The binder covered a short helix and its flanking loops on a DUF3795 domain-containing protein from Lutispora sp. Alanine and leucine side chains formed a small nonpolar patch there, bordered by threonine, glutamine and charged residues.

Target sequence: MNYKLLGVCGLYCGACNHYQASLTQNAHLLQELLQKDKTVEEPTCQGCRSDRLYSHCSECKIRECTEDKGIDHCGDCTDAPCEMLRNFQSDGRAHHLDVMHNLAELKEQGCEEWLKKQELKWKCQCGASHSWYEAECHLCGSPFDFYYK

Starting minibinder, 72 residues: SREREEAEKELERLHVATMDIAANGASLEDMKAVKKDILKFMRDQIEYVSEEEQALARLLYIIIDALIQAAQ

Here is the predicted structure of the unmutated complex.
């Protein structure tokens, strides 16, 4: 179980561009991210709960909230769905639209089972993992059924 | 072009620095400085070099990052 990839907000960090760019086989993604935002020195991340976070994740108010409350993730919060989560889900980023659904599944399935299912969901038949917005595998070219637009 | 010549010179410098670290070792601070320069090259200069040279730059990143991880 790669617990570092369990986003406190219901995102699966294993499908994040910044996590994928940290993998050695994906140096082309790292190159793309560096060119897209030239103000960022290293646009990589090892997961929400890791000690190597992308800058937005190190400043994440949702993660700070879970730490302050002493809860593992927003699915354990008695105040959910809160205004912060609702705003996050509706902030215009397509992969955020599913966070409430993901948190419900996480509560029902538990961390280990949920992470196993997420890993399989974002995995190509060739064995490569892929990010939220990739329409096709960057290694073998196979089209994906599951990606955000 | 000037950009191509500058990029090729920087890539050669990074190549030599990375191989020297791999052969002779370096402080964690020096390894991180080389990694920072490789990332800067990939951000600002990589488009001016050939695909083979771009592949080299990506390989240098992989090598230096692995050496840093091993030292921590």
């Amino acid at each position: 179980m790669n617990y570092k990839l369990l986003g406190v907000c219901g995102l699966y960090c294993g499908a994040c561009n910044h996590y994928q760019a940290s993998l050695t086989q994906n140096a082309h993604l790292l190159q793309e991210l560096l060119q897209k935002d030239k103000t960022v020195e290293e646009p990589t991340c090892q997961g929400c709960r890791s000690d190597r976070l992308y800058s937005h994740c190190s400043e994440c108010k949702i993660r700070e909230c879970t730490e302050d409350k002493g809860i593992d993730h927003c699915g354990d919060c008695t105040d959910a769905p809160c205004e912060m989560l609702r705003n996050f889900q509706s902030d215009g980023r397509a992969h955020h639209l599913d966070v409430m659904h993901n948190l419900a599944e996480l509560k029902e399935q538990g961390c280990e089972e949920w992470l196993k299912k997420q890993e399989l969901k974002w995995k190509c038949q060739c064995g490569a993992s892929h990010s939220w917005y990739e329409a096709e595998c960057h290694l073998c070219g196979s089209p994906f059924d599951f990606y955000y637009k | 072009s000037r950009e191509r010549e500058e990029a090729e010179k920087e890539l050669e410098r990074l190549h030599v620095a990375t191989m020297d670290i791999a052969a002779n070792g370096a402080s964690l601070e020096d390894m991180k400085a080389v990694k920072k320069d490789i990332l800067k090259f990939m951000r600002d200069q990589i488009e001016y070099v050939s695909e083979e040279e771009q592949a080299l730059a990506r390989l240098l990143y992989i090598i230096i990052d692995a050496l840093i991880q091993a030292a921590q």

All structures and outcomes here were computed, and none was measured. Binder helix 2 laid L39, M42, R43 and I46 across target L30, Q31, L34 and the following loop. Binder helix 3 met target T24, A27, H28, L30 and Q31 through Q54, R58, Y61 and I62. Each design was made from, and compared with, the best so far, called the working design. All changes were in the binder.

Design 1 was R58Q/I62D. R58 had rested against target A27 and H28 and hydrogen-bonded to Q31, while I62 had touched target T24. The pair was computed to be highly unfavorable, and no reliable pose emerged. Shortening the arginine and placing a charge at a nonpolar contact could each have been responsible.

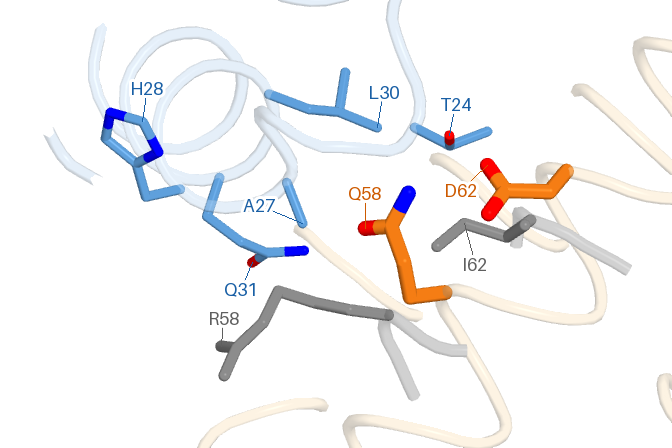
R58Q/I62D, with old side chains in gray, new ones in orange, and target T24, A27, H28 and Q31 in blue. Each close-up shows one of several predicted models, with close polar atoms joined by dashes; the discussion ignores those that don't recur across predictions.

Design 2 made the change A66S in helix 3, where alanine had no lasting target contact. The modelled interface improved, and S66 entered the working design. The serine only grazed target T24, but binder D65 gained a hydrogen bond to that residue and no longer sat near the like charge of target E42. Binder K36 and E47 formed salt bridges with target E41 and K38, respectively, although M42 left target L30 and Y61 lost its hydrogen bond to target E42. The benefit was probably indirect.

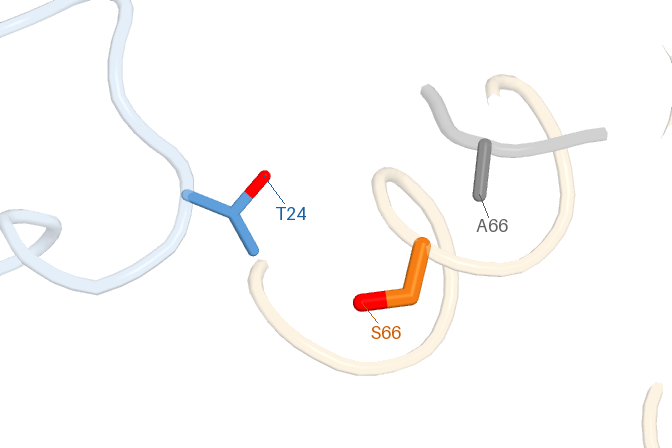
A66S beside target T24.

Design 3 introduced L39Y at a leucine lying against target L30 and E42. The result was a large predicted loss. The binder could not be placed with confidence, suggesting that the larger ring did not fit among the side chains then surrounding it.

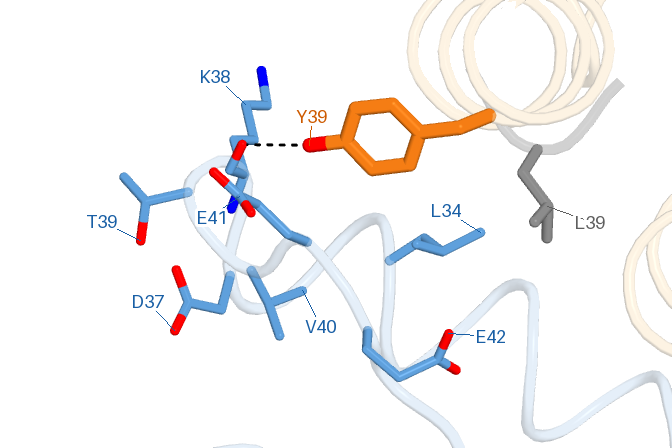
L39Y with target L34 and the loop from D37 to E42.

Design 4 combined M42F/I46L. M42 had contacted target Q31 and L34, with a backbone hydrogen bond to Q35, and I46 had also touched target Q31. This design was far inferior by the score. Its pose was uncertain, so contacts could not show which change was at fault.

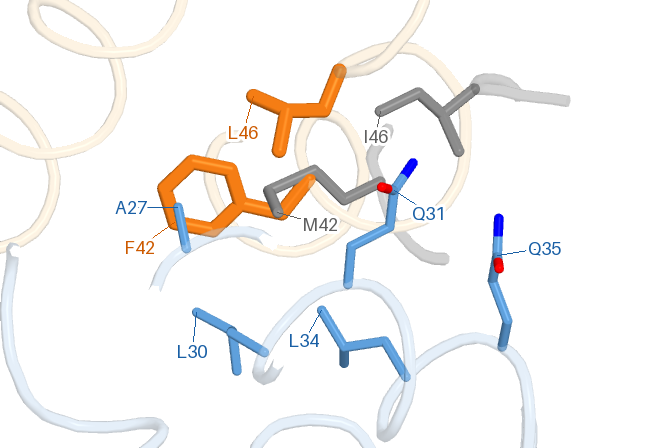
M42F/I46L near target L30, Q31, L34 and Q35.

In design 5, M42H/R43W replaced the same methionine and an arginine that had lain along target L34 and K38, with a backbone hydrogen bond to Q35. The changes were expected to reduce affinity sharply. No dependable complex was obtained, perhaps because histidine was too polar for target L34 or tryptophan too bulky beside the loop.

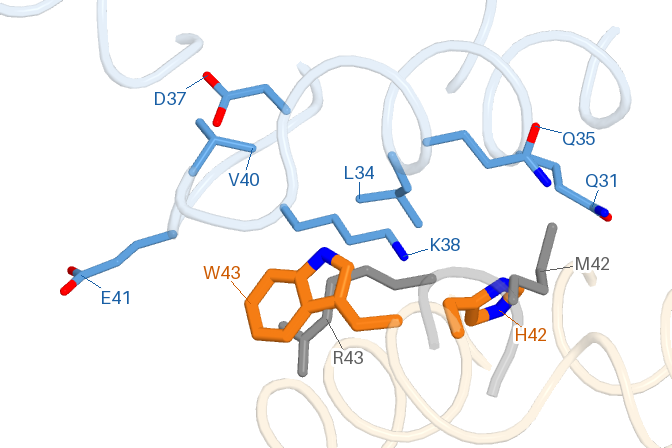
M42H/R43W with target Q31, L34, Q35 and K38.

Design 6, R43K/Y61R, altered that arginine and the tyrosine covering target L30. A large predicted loss followed, with no settled pose. A charge in place of a ring over leucine was a plausible cause, though the two changes were not separated.

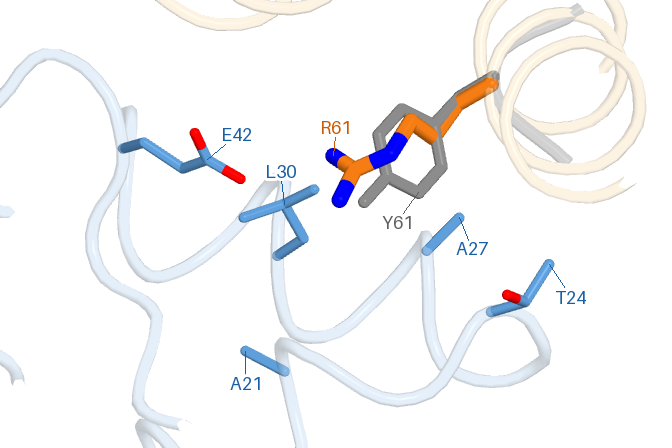
Y61R laid onto the earlier design's pose, near target T24, A27, L30 and E42.

Design 7 paired K36H/L39Y, replacing the lysine bridged to target E41 and the leucine against target L30 and E42. It was computed to be strongly unfavorable, and its placement was unresolved. Histidine probably gave up the salt bridge without helping to accommodate the tyrosine.

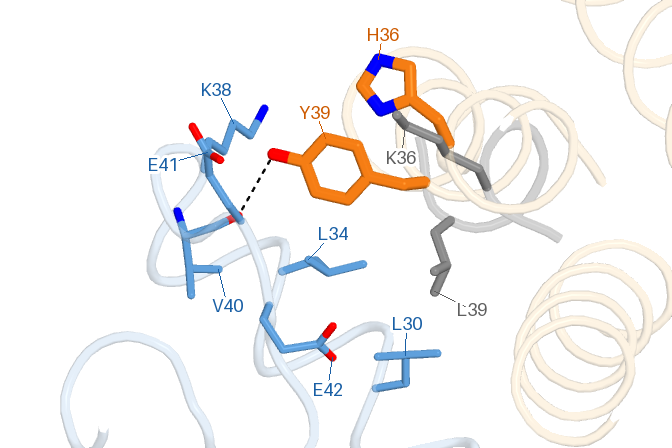
K36H/L39Y with target L30, L34, E41 and E42.

Design 8 was K36F/I46K, at residues that had met target E41 and Q31, respectively. By the score it was much inferior. No trustworthy pose was found; removing a charge pair and making a nonpolar contact charged may both have cost.

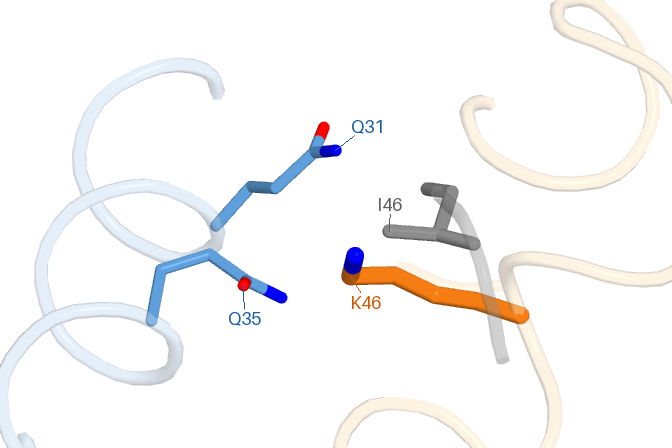
I46K beside target Q31 and Q35.

Design 9 carried L39M/M42Q, at two residues that together had covered target L30, Q31, L34 and E42. The modelled interface deteriorated greatly. In a shifted pose, M39 touched target L34, E41 and P43, while Q42 kept target L34 and the backbone bond but left Q31. Binder Y61 gained loop contacts, but the K36 and E47 salt bridges disappeared, as did the bond from Q54 to target Q31. More contact with the loop apparently did not repay these losses.

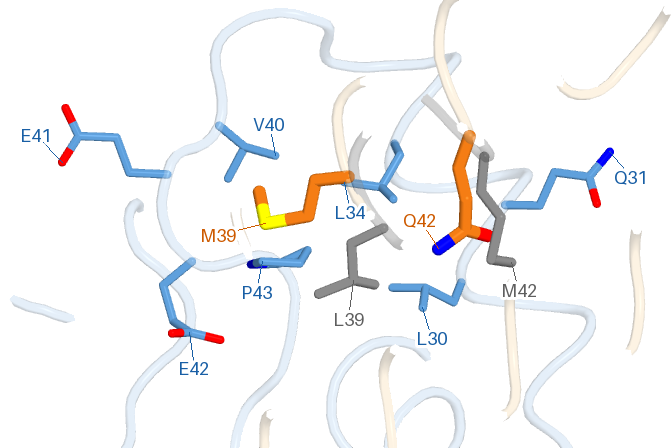
L39M/M42Q among target L30, Q31, L34, E41 and P43.

In design 10, M42P/Y61F changed the methionine against target Q31 and L34 and the tyrosine against target L30. Affinity was expected to fall steeply, and the model gave no credible pose. Proline within helix 2 was the likelier culprit, since it lacks the amide hydrogen used in helical bonding, but Y61F was not tested alone.

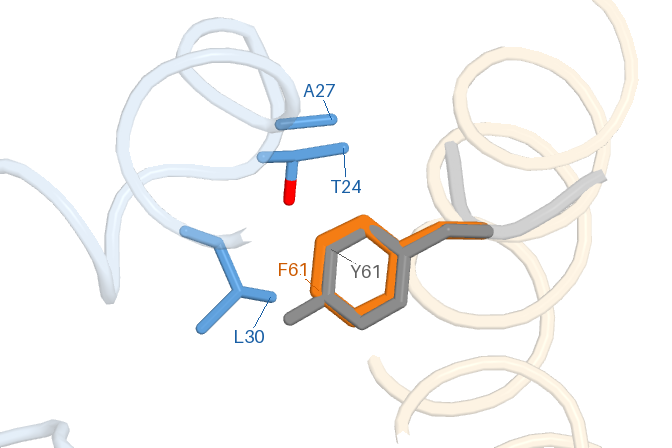
Y61F laid onto the earlier design's pose, with target T24, A27 and L30.

Design 11, E47V/R58E, replaced the salt-bridge partner of target K38 and the arginine spanning target A27, H28 and Q31. It was computed to be unfavorable. V47 made no stable contact, E58 retained only target A27, and the binder moved, drawing L39 away from target L30 and E42. Glutamate probably lacked the reach and hydrogen-bond donors that had suited arginine to this site.

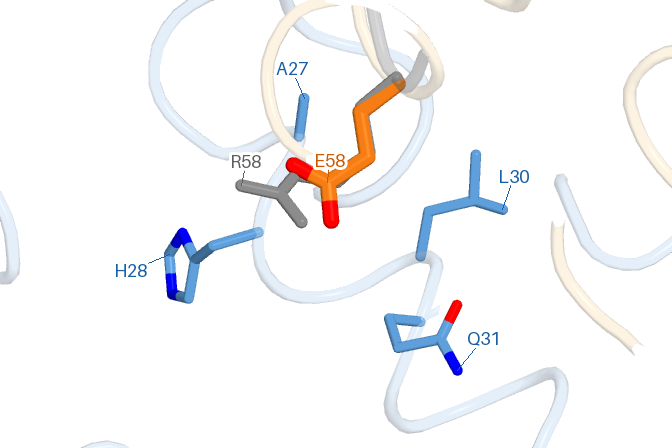
R58E near target A27, H28 and Q31, with the old binder laid onto the new pose.

Design 12 introduced R43Y/Q69M. R43 had leaned on target L34 and K38, and Q69 had hydrogen-bonded to target T24. The outcome was a predicted loss. Y43 kept both packing partners and bonded to the backbone of target V40, while M69 moved to target Q46 and R52. The pose shifted, costing L39 its original contacts and K36 its salt bridge, which may have outweighed the additions.

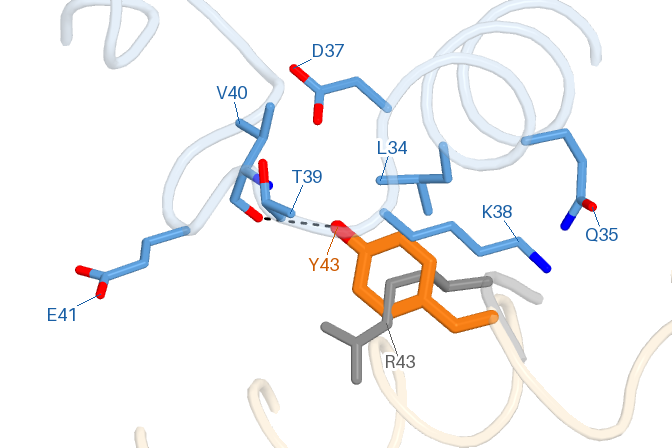
R43Y with target L34, K38 and V40.

Design 13 put L39H at the leucine between target L30 and E42. It was far inferior by the score and yielded no clear binding mode. A polar imidazole was presumably a poor cover for the target leucine.

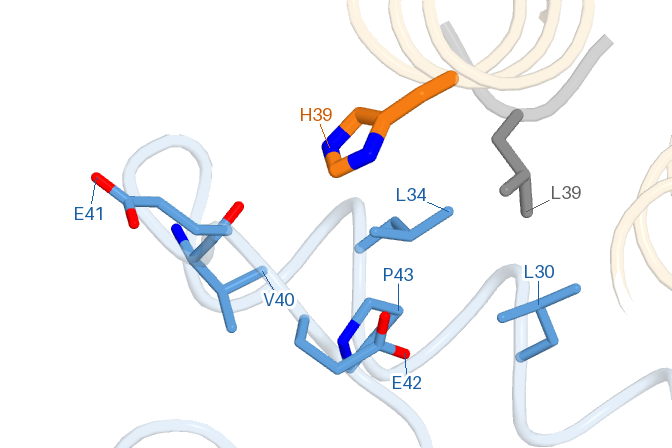
L39H near target L30, L34, E42 and P43.

Design 14 joined L39I/R43Y, changing that leucine and the arginine along target L34 and K38. The combination was expected to reduce affinity greatly, and the pose was indeterminate. Isoleucine branches close to the backbone and may have fitted poorly, but its effect could not be separated from the tyrosine's.

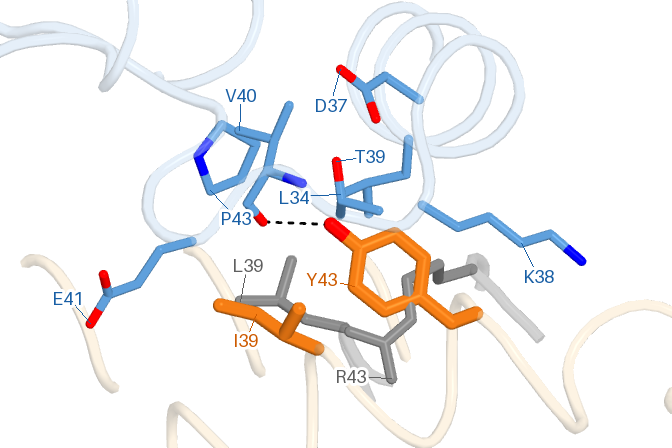
L39I/R43Y with target L34, K38, V40 and P43.

Design 15 was M42F/E47S. M42 had lain against target Q31 and L34, and E47 had paired with target K38. This was a predicted gain, and both changes passed into the working design. F42 covered the same two target residues, whereas S47 merely brushed target Q35. Binder L39, I46 and Y61 added contacts with target L34, Q35 and A27, respectively. The rigid ring may have seated the helices better, although neither change was isolated. The E47 salt bridge was evidently dispensable here.

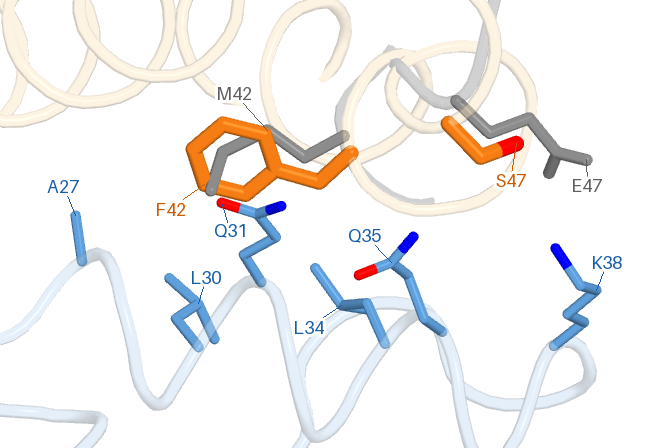
M42F/E47S with target Q31, L34, Q35 and K38.

Design 16 made the single change I46L, where isoleucine had touched target Q31 and Q35. The modelled interface deteriorated severely. L46 met target A27 in a displaced pose, and F42 lost its packing against target Q31 and L34. Shape therefore seemed to matter beyond hydrophobicity, and I46L may also have explained the loss in design 4.

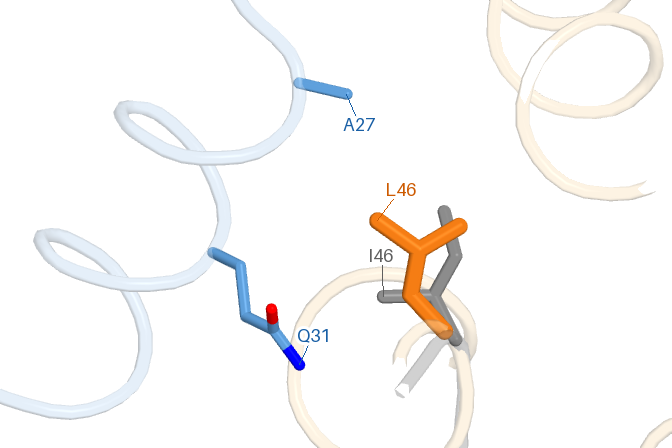
I46L near target A27 and Q31, with the old binder laid onto the new pose.

Design 17 combined L39Y/R43K. L39 had contacted target L30, L34 and E42, while R43 had met target K38 through packing and a backbone hydrogen bond. The pair was expected to enhance affinity and was carried forward. Y39 kept all the leucine's partners, reached target P43 and hydrogen-bonded to target E42. K43 lay along target L34 and K38 and bonded to the V40 backbone. Binder K35 lost its salt bridge to target E42, and I46 left target Q31. Since L39Y had been very unfavorable in designs 3 and 7, the ring probably depended on K43, the earlier M42F/E47S, or both.

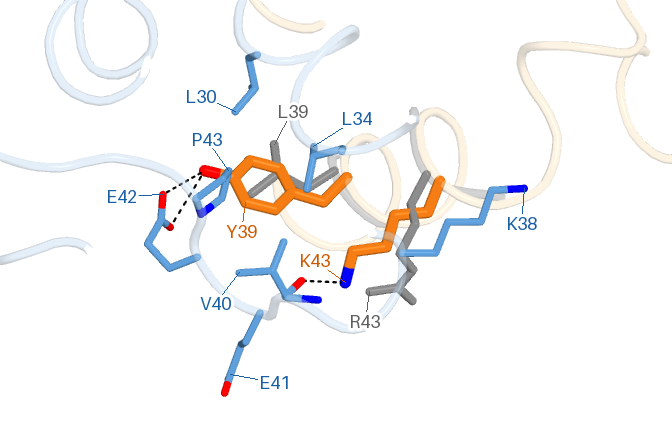
L39Y/R43K among target L30, L34, K38, V40, E42 and P43.

Design 18, K43Q/D65S, replaced that lysine and the aspartate hydrogen-bonded to target T24. It was computed to be very unfavorable. Q43 preserved the lysine's contacts and added hydrogen bonds involving the backbone at target D37 and K38, but S65 scarcely reached target T24. Losing the T24 bond, or the positive charge near an acidic loop, may have outweighed them.

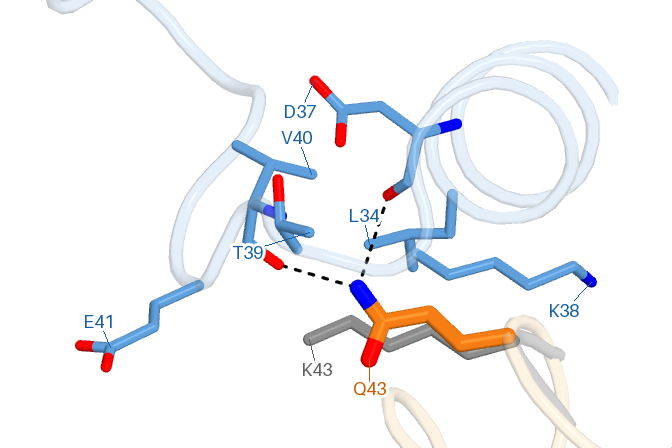
K43Q with target L34, D37, K38 and V40.

Design 19 was R58K/Y61D. R58 had engaged target A27, H28 and Q31, and Y61 had covered target A27 and L30. The predicted loss was large, and no convincing pose remained. A carboxylate probably suited the nonpolar patch poorly, and lysine may not have reproduced the arginine's contacts.

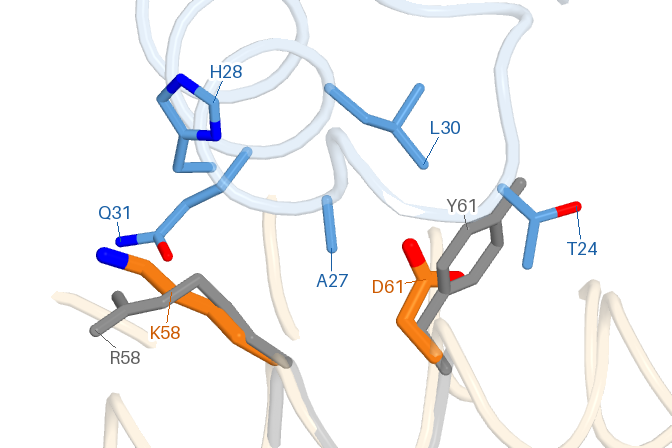
R58K/Y61D laid onto the earlier design's pose, near target A27, H28, L30 and Q31.

Design 17 was the best overall. Carrying L39Y/M42F/R43K/E47S/A66S, it was far superior to the start by the score, and its interface was predicted with confidence.

Final sequence: SREREEAEKELERLHVATMDIAANGASLEDMKAVKKDIYKFFKDQISYVSEEEQALARLLYIIIDSLIQAAQ

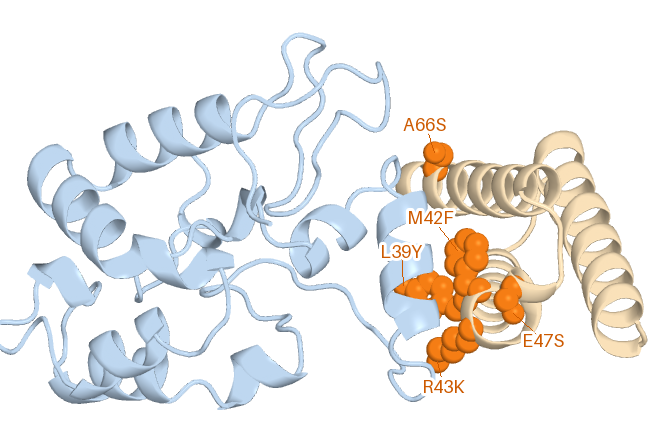
The whole final complex, with the target pale blue, the binder pale orange and side chains that differ from the start as orange spheres.

The predictions favored a binder that covered target A27, L30 and L34 with aromatic side chains and made hydrogen bonds around that patch. On helix 2, this meant F42 against the target helix, Y39 reaching target E42, K43 extending to the target V40 backbone, and the branched I46 beside target Q35. Tyrosine at 39 was favored only in the company of F42, K43 and S47. On helix 3, Y61 and I62 supplied nonpolar cover, Q54 and R58 bonded to target Q31, and D65 bonded to target T24. Serine sufficed at the peripheral binder positions 47 and 66.

The predictions disfavored histidine at binder position 39 and leucine at 46 as single changes. With less certainty, because the evidence came from pairs, they also disfavored proline or polar residues at 42, a charge at 46, 61 or 62, large rings at 43, and replacement of K36, R58 or D65. Every design that settled into a shifted pose was computed to be unfavorable, whatever new contacts it made.